The target is a valyl-tRNA synthetase modifier from Muldoonvirus, possibly one domain of it: MVKIVLGTILGLSLAMPATAKIYDPVMEENLKIARMFCVENSDCVNLLALELDDAYRKGKRLQGSDRPWNLNVNRQTKELTTLCDTAPNKQVCNVYRMKLLERFIEGLDGL

The starting binder is a 121-residue nanobody: EVQLVESGGGTVQPGGSLRLSCEVSGTIFRRNPLGWDRQAPGKQRELVATISRGGNTYYADSVKGRFAISRDKDKNTVYLEMNNLKPEDTAVYYCDVKWPDLGTGYVSSSWGQGTQVTVSS

Co-folded model of the target and the binder:
């Protein structure tokens, strides 16, 4: 079942059909980040948003754990160290790697 | 060093089913998004399906509802279940690593020969 969570949109005419969709603010933020990285390409946006979602959720699951914050970040950094070893464009891949790490940290911090 | 080995193709009649398999080197399997592309003769290579590191799936519109991507971490294997096959699904299918590409799309890196799927009417 798809739920619509109507966000606050000032001044919008609301003659829209009553189709339920699930609003996910974490996924909406993933999509915003992805659109800044993937200019006008829906496959790029969707693929990156999925990887960002995984990174955020991984960090979120570690929120409030007994493990120190810096240890969590260091372990995630080590896990991502070889991500780009086989990438066709290592410079672009390194930007992607940093976005994944940033999103993990946002999840870890509860943002 | 990197190995992605496709298998499971064959010839089927329209409406038939196939399961493709891709054995993946252990380091790639655990750290990268994986997927399937296909290429028919004289056509551009196109995305079919992707599975993220976290298990989320993404499909091309042309295969949604008919194909299912999955993986088995114990076997380092990615699968593509193909159901209700149509003649337009005829192509070489490639297992690959997916990368978002800045400004233009995604990039797929494949190292195998692919596996032929033929749907003959």
């Amino acid at each position: 079942m798809v739920k619509i969570v109507l966000g606050t949109i000032l001044g919008l005419s609301l003659a829209m059909p009553a189709t339920a969709k699930i609003y996910d603010p974490v996924m909406e933020e993933n999509l915003k980040i992805a659109r800044m990285f993937c200019v006008e390409n829906s496959d790029c946006v969707n693929l990156l948003a999925l990887e960002l979602d995984d990174a955020y959720r991984k960090g979120k699951r570690l929120q409030g754990s007994d493990r120190p914050w810096n240890l969590n970040v260091n372990r995630q950094t080590k896990e991502l160290t070889t991500l780009c070893d086989t990438a066709p464009n290592k410079q672009v891949c390194n930007v992607y790697r940093m976005k994944l790490l940033e999103r993990f940290i946002e999840g870890l911090d509860g943002l | 060093e990197v190995q992605l080995v496709e298998s499971g193709g064959g010839t089927v009649q329209p409406g038939g089913s196939l399961r493709l398999s891709c054995e993946v080197s252990g380091t790639i399997f655990r750290r990268n998004p994986l997927g399937w592309d296909r290429q028919a003769p004289g056509k551009q290579r196109e995305l079919v399906a992707t599975i993220s590191r976290g298990g989320n799936t993404y499909y091309a519109d042309s295969v949604k509802g008919r194909f299912a991507i999955s993986r088995d971490k114990d076997k380092n294997t990615v699968y593509l279940e193909m159901n209700n096959l149509k003649p337009e699904d005829t192509a070489v299918y490639y297992c690959d690593v997916k990368w978002p590409d800045l400004g233009t799309g995604y990039v797929s890196s494949s190292w195998g020969q692919g596996t032929q799927v033929t749907v003959s009417s």

The site is mostly helical. It mixes hydrophobic target residues (F37, L47, L48, V92, Y96) with acidic ones (D43, E51, D53, D54), alongside a stretch from T82 to P88. Numbering runs sequentially along each chain, without an antibody scheme.

All structures and outcomes here are computed, and none is measured. Each design makes one substitution in the incumbent, the best binder so far.

## R31→L

The binder's R31, in CDR1, packs against target T82 and hydrogen-bonds to it, backbone included. How does R31→L change predicted binding?

It leaves it about as is, and R31 stays. Leucine gives up the hydrogen bonds and rests against target L83, perhaps an even trade.

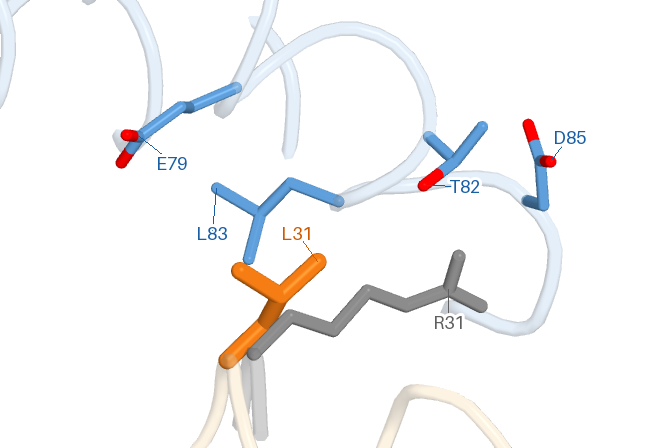
R31→L near target E79, T82, L83 and D85, with the old side chain gray, the new one orange and target residues blue. Only one of the repeated predictions is pictured each time, with dashes for its possible hydrogen bonds; the text counts only contacts that most of the models share.

## G54→R

In CDR2, G54 grazes target D54. Would G54→R make a poorer predicted binder?

Yes, a far poorer one, with no reliable bound position. Arginine might seem a natural partner for aspartate, but the loop may need glycine's small size or flexibility.

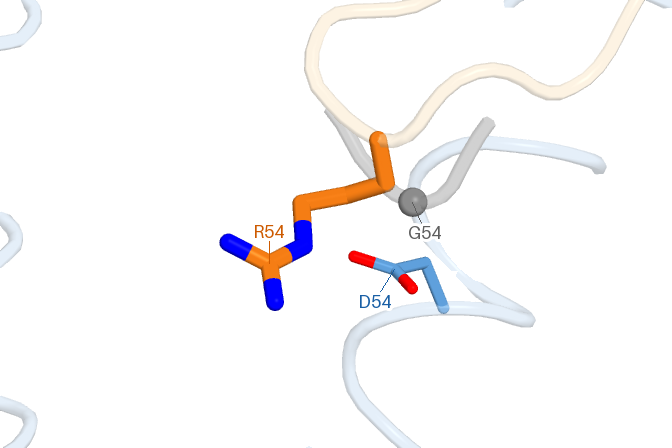
G54→R beside target D54.

## Y106→F

Y106 of CDR3 lies against target D43 and L47. Is Y106→F a predicted improvement or a regression?

Neither; it performs on par, and tyrosine stays. Phenylalanine contacts target C44 and L47, suggesting that the hydroxyl is dispensable.

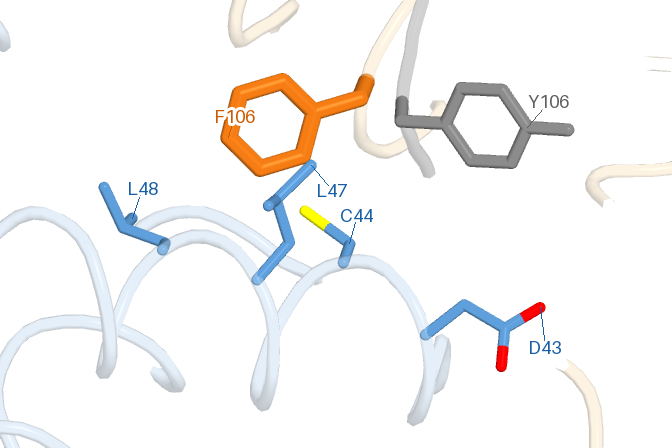
Y106→F with target D43, C44, L47 and L48.

## S109→K

S109, in CDR3, only brushes target P88. What does S109→K do to modelled binding?

It boosts it, giving a new incumbent. Lysine makes no consistent contact, but the binder gains hydrogen bonds to the target's backbone: R31 to E79, W99 to L83 and G103 to F37. R31 also loosens its hold on target T82. The benefit may be indirect, through loop positioning or attraction to an acidic surface.

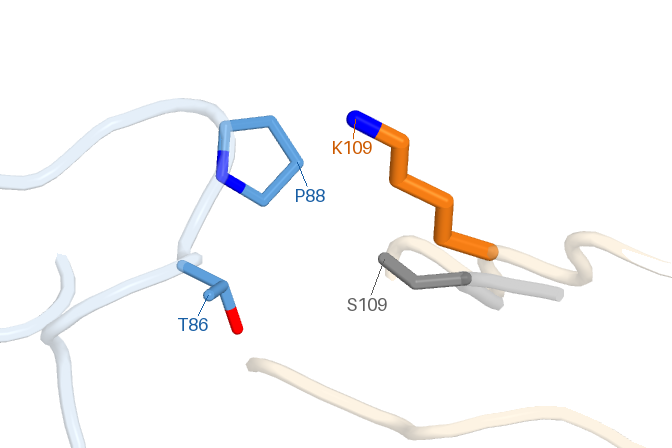
S109→K near target T86 and P88.

## N32→L

The incumbent's N32, in CDR1, hydrogen-bonds to the backbone of target L83. Suppose N32→L were present: would predicted binding suffer?

Yes, it weakens. Leucine's side chain cannot make that bond and hardly reaches L83. The binder's W99 also loses its bond to L83, and P100 leaves target F37, so asparagine may help position CDR3.

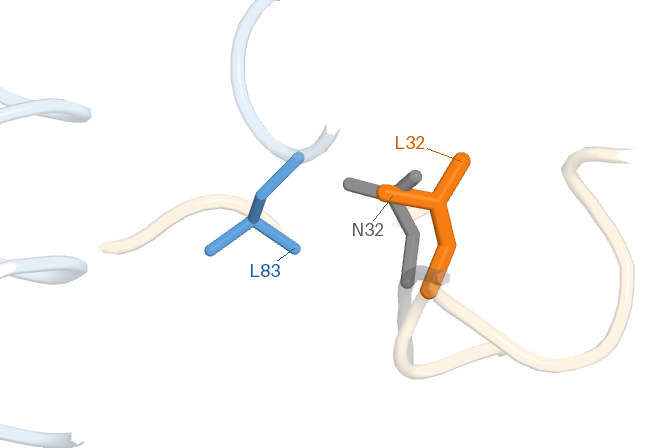
N32→L beside target L83.

## N32→K

N32→K replaces the same link to target L83 with a long, charged side chain. Is it a step forward or back in the predictions?

A step back. Lysine bonds to the backbone of target T82 instead, and the same W99 and P100 contacts disappear. A hydrogen-bond donor apparently needs the right reach too.

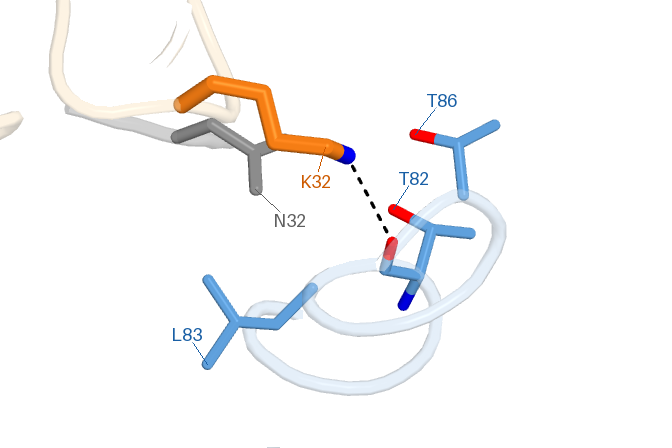
N32→K with target T82, L83 and T86.

## G55→H

G55 of CDR2 has only a glancing contact with target D54. How does G55→H affect computed binding?

It makes little difference, and G55 stays. Some hydrogen bonds shift elsewhere, but histidine remains just as peripheral, which probably explains why it is tolerated.

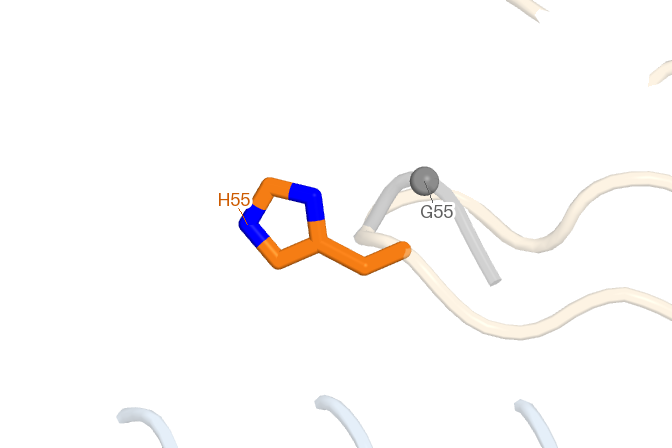
G55→H, with no target residue close enough to draw.

## D101→E

D101, in CDR3, skims target F37, N89 and V92. Would D101→E leave a poorer predicted binder?

Yes, a poorer one. Glutamate still grazes F37 and V92, but the binder's P100 loses its packing on F37. A longer acidic side chain may disturb the loop beside this hydrophobic patch.

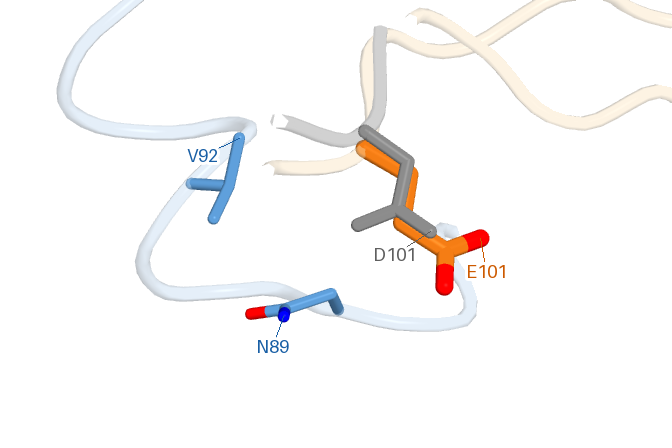
D101→E near target N89 and V92.

## D101→N

D101→N keeps the size of that lightly touching aspartate and removes its charge. Is it an improvement or a regression in predicted binding?

An improvement, and the new incumbent. Asparagine itself makes only faint contacts, but the binder's W99 now packs against target Y96, and P100 against target L47. A short, neutral side chain plausibly lets CDR3 settle onto the hydrophobic surface.

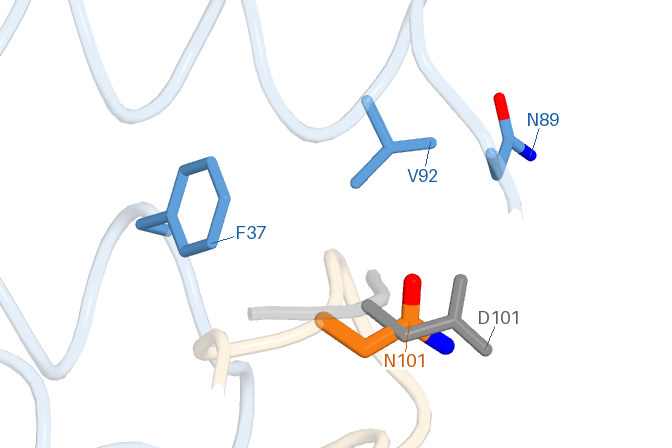
D101→N with target F37, N89 and V92.

## Y58→F

Y58 of CDR2 hydrogen-bonds to target D43 and leans on both D43 and N46. How does Y58→F change expected binding?

It erodes it severely, leaving no dependable placement on the target. Only the hydroxyl is removed, so its bond to D43 is probably an anchor.

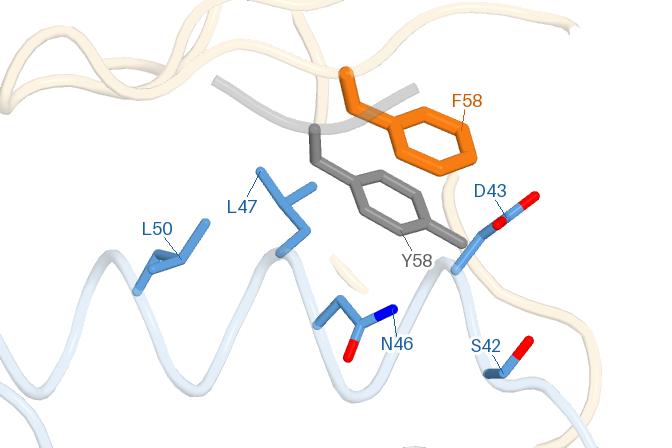
Y58→F among target S42, D43, N46, L47 and L50.

## N56→Q

N56, also in CDR2, rests on target L50 and hydrogen-bonds to target D54. With N56→Q, would the binder be predicted to do worse?

No, better, and this becomes the incumbent. Glutamine keeps both contacts and adds a hydrogen bond to target D53. Its extra methylene likely brings both aspartates within reach.

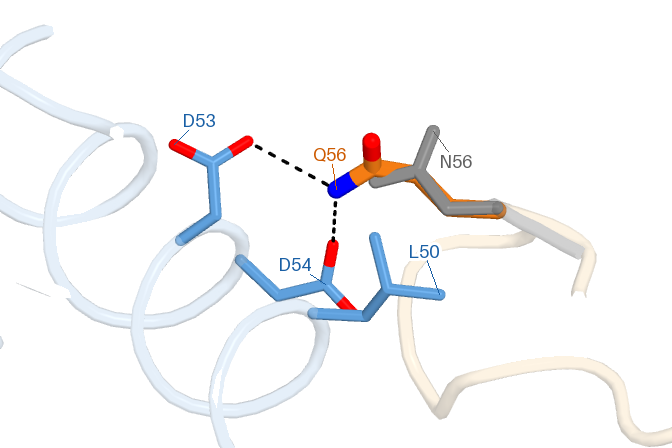
N56→Q with target L50, D53 and D54.

## L102→I

L102 of CDR3 sits against target F37 and V92. Does L102→I count as a gain or a loss in modelled binding?

A large loss. Isoleucine keeps V92 but misses F37, and the binder's N32 loses its bond to target L83. The isomers are similarly hydrophobic, so branching next to the backbone is the likely problem.

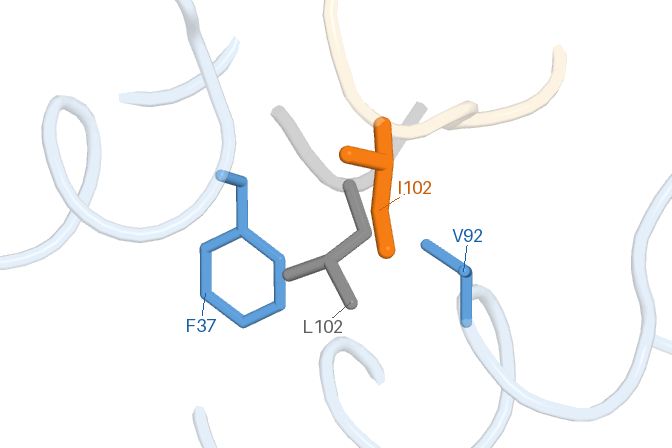
L102→I beside target F37 and V92.

## N32→I

The binder's N32 still bonds to the backbone of target L83. What does N32→I do to predicted binding?

It weakens it sharply. Isoleucine only brushes L83, and the binder's W99 exchanges its hydrogen bond there for packing. Leucine, lysine and isoleucine all cost both bonds to L83, pointing to a need for asparagine's short amide.

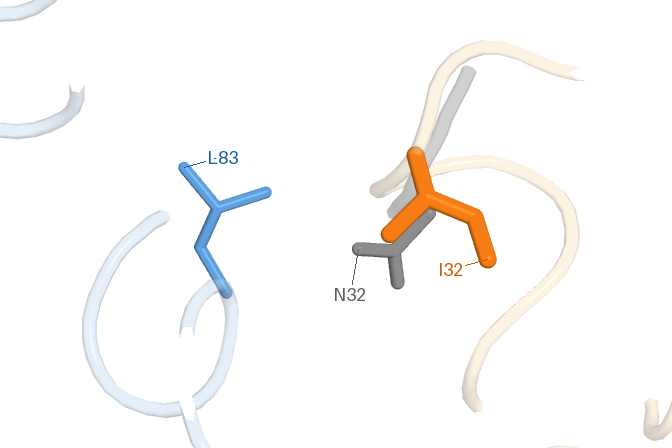
N32→I beside target L83.

## G54→S

In this incumbent, the backbone of G54 hydrogen-bonds to target D54. Suppose G54→S were present: would computed binding be poorer?

Yes, much poorer. Serine keeps that bond and adds another, plus packing, yet the binder's R53 loses its contacts with target E51. Even a small side chain seems to distort this turn.

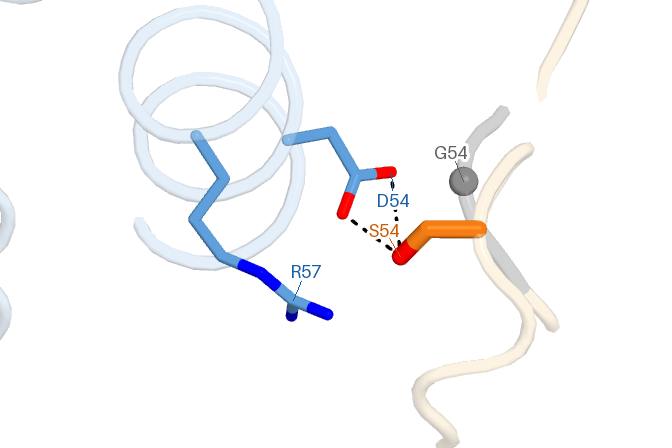
G54→S near target D54 and R57.

## G103→L

G103 of CDR3 shares a backbone-to-backbone hydrogen bond with target F37. Is G103→L a predicted advance or a setback?

A major setback. The bond disappears and leucine finds no lasting contact. Glycine probably permits a close approach that a bulky residue prevents.

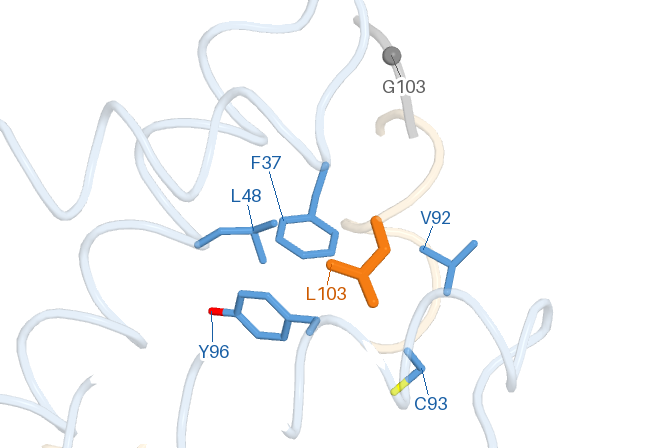
G103→L near target F37, L48, V92, C93 and Y96, with the old binder laid onto the new pose.

## R53→H

R53 of CDR2 packs against target E51, and its backbone bonds to target E51 and D54. How does R53→H alter predicted binding?

It erodes it. Of those contacts, only the backbone bond to E51 survives. Arginine's length and positive charge probably suit this acidic patch better than a short, mostly neutral ring.

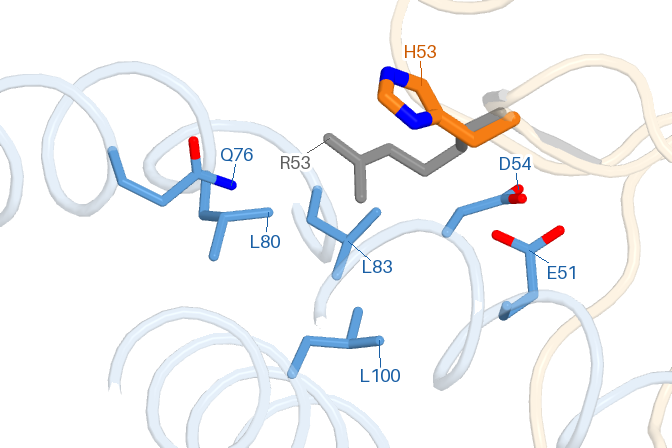
R53→H among target E51, D54, Q76, L80, L83 and L100.

## G54→Y

G54→Y puts an aromatic ring on the glycine whose backbone bonds to target D54. Would the binder fare worse in the predictions?

Yes, far worse, with no trustworthy bound arrangement. Charged, small and aromatic replacements all do badly, suggesting that the turn depends on having no side chain here.

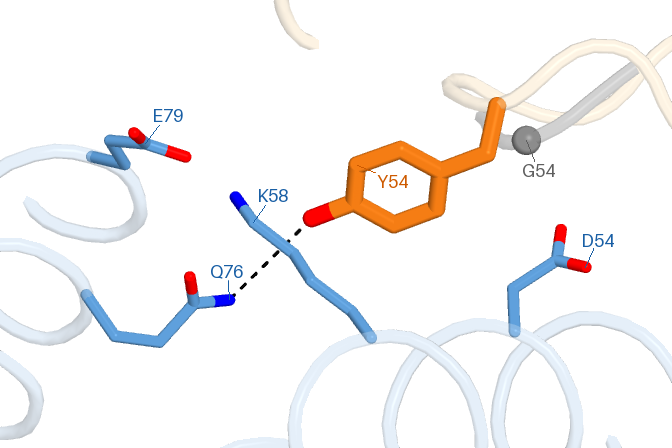
G54→Y near target D54, K58, Q76 and E79.

## Y58→H

The binder's Y58 still bonds to target D43 and packs against D43 and N46. Is Y58→H an improvement or a regression in expected binding?

A steep regression. Histidine keeps a bond to D43 and touches N46, but no longer packs on D43. Taken with the phenylalanine result, this suggests that tyrosine's larger ring and hydroxyl are needed together.

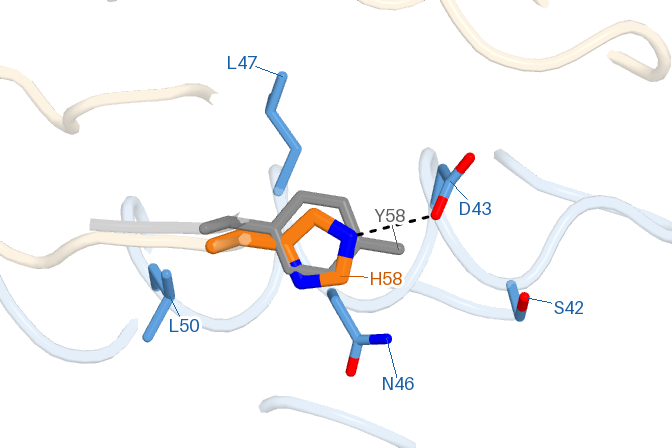
Y58→H among target S42, D43, N46, L47 and L50.

## Y106→I

The incumbent's Y106 lies against target D43 and L47. How does Y106→I change modelled binding?

It boosts it, and isoleucine is kept. It retains both contacts and adds target C44, while the binder's R31 regains packing on target T82. Phenylalanine merely matched tyrosine earlier, so a compact aliphatic shape may fit better than a ring.

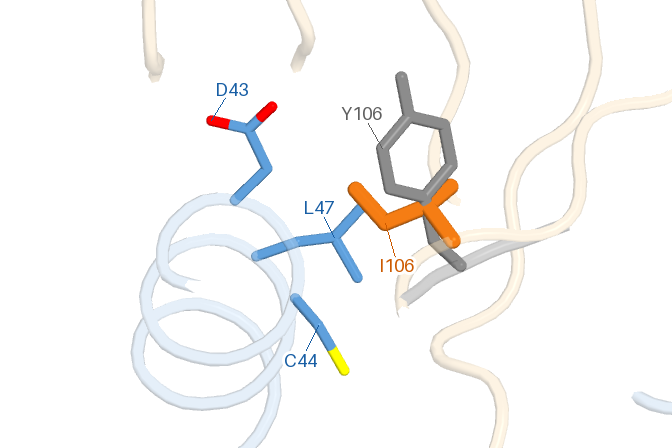
Y106→I with target D43, C44 and L47.

## What this target wants

The best design carries N56→Q, D101→N, Y106→I and S109→K, and is predicted to bind far better than the start, with a confidently modelled interface: EVQLVESGGGTVQPGGSLRLSCEVSGTIFRRNPLGWDRQAPGKQRELVATISRGGQTYYADSVKGRFAISRDKDKNTVYLEMNNLKPEDTAVYYCDVKWPNLGTGIVSKSWGQGTQVTVSS

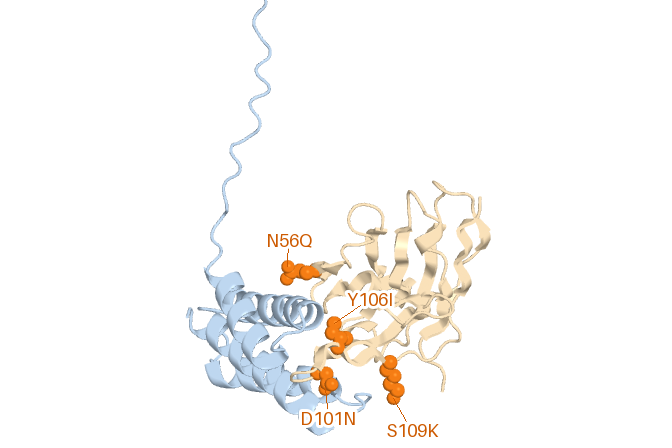
The whole final complex, with the target pale blue, the binder pale orange and side chains that differ from the start as orange spheres.

The predictions favor a CDR3 that covers the target's hydrophobic surface. W99 lies against target T86 to P88 and Y96, and P100 against target F37, L47, L48 and Y96, though neither binder position is varied here. Beside them, the preferences are a short, neutral asparagine at 101, leucine at 102, glycine at 103 and isoleucine at 106. Lysine helps at 109, and in the final model it bonds to the backbone of target T86.

Around that core, the predictions favor precisely placed polar groups: the binder's N32 for the backbone of target L83, R53 for target E51, Q56 for target D53 and D54, and Y58 for target D43. Binder positions 31 and 55 tolerate the one alternative tried at each.

The changes to avoid are a side chain at binder position 54, bulk at 103, an acid at 101 and hydrophobic replacements at 32. Even conservative swaps at 58 and 102 carry large predicted costs, so close chemical similarity is no guarantee of a fit.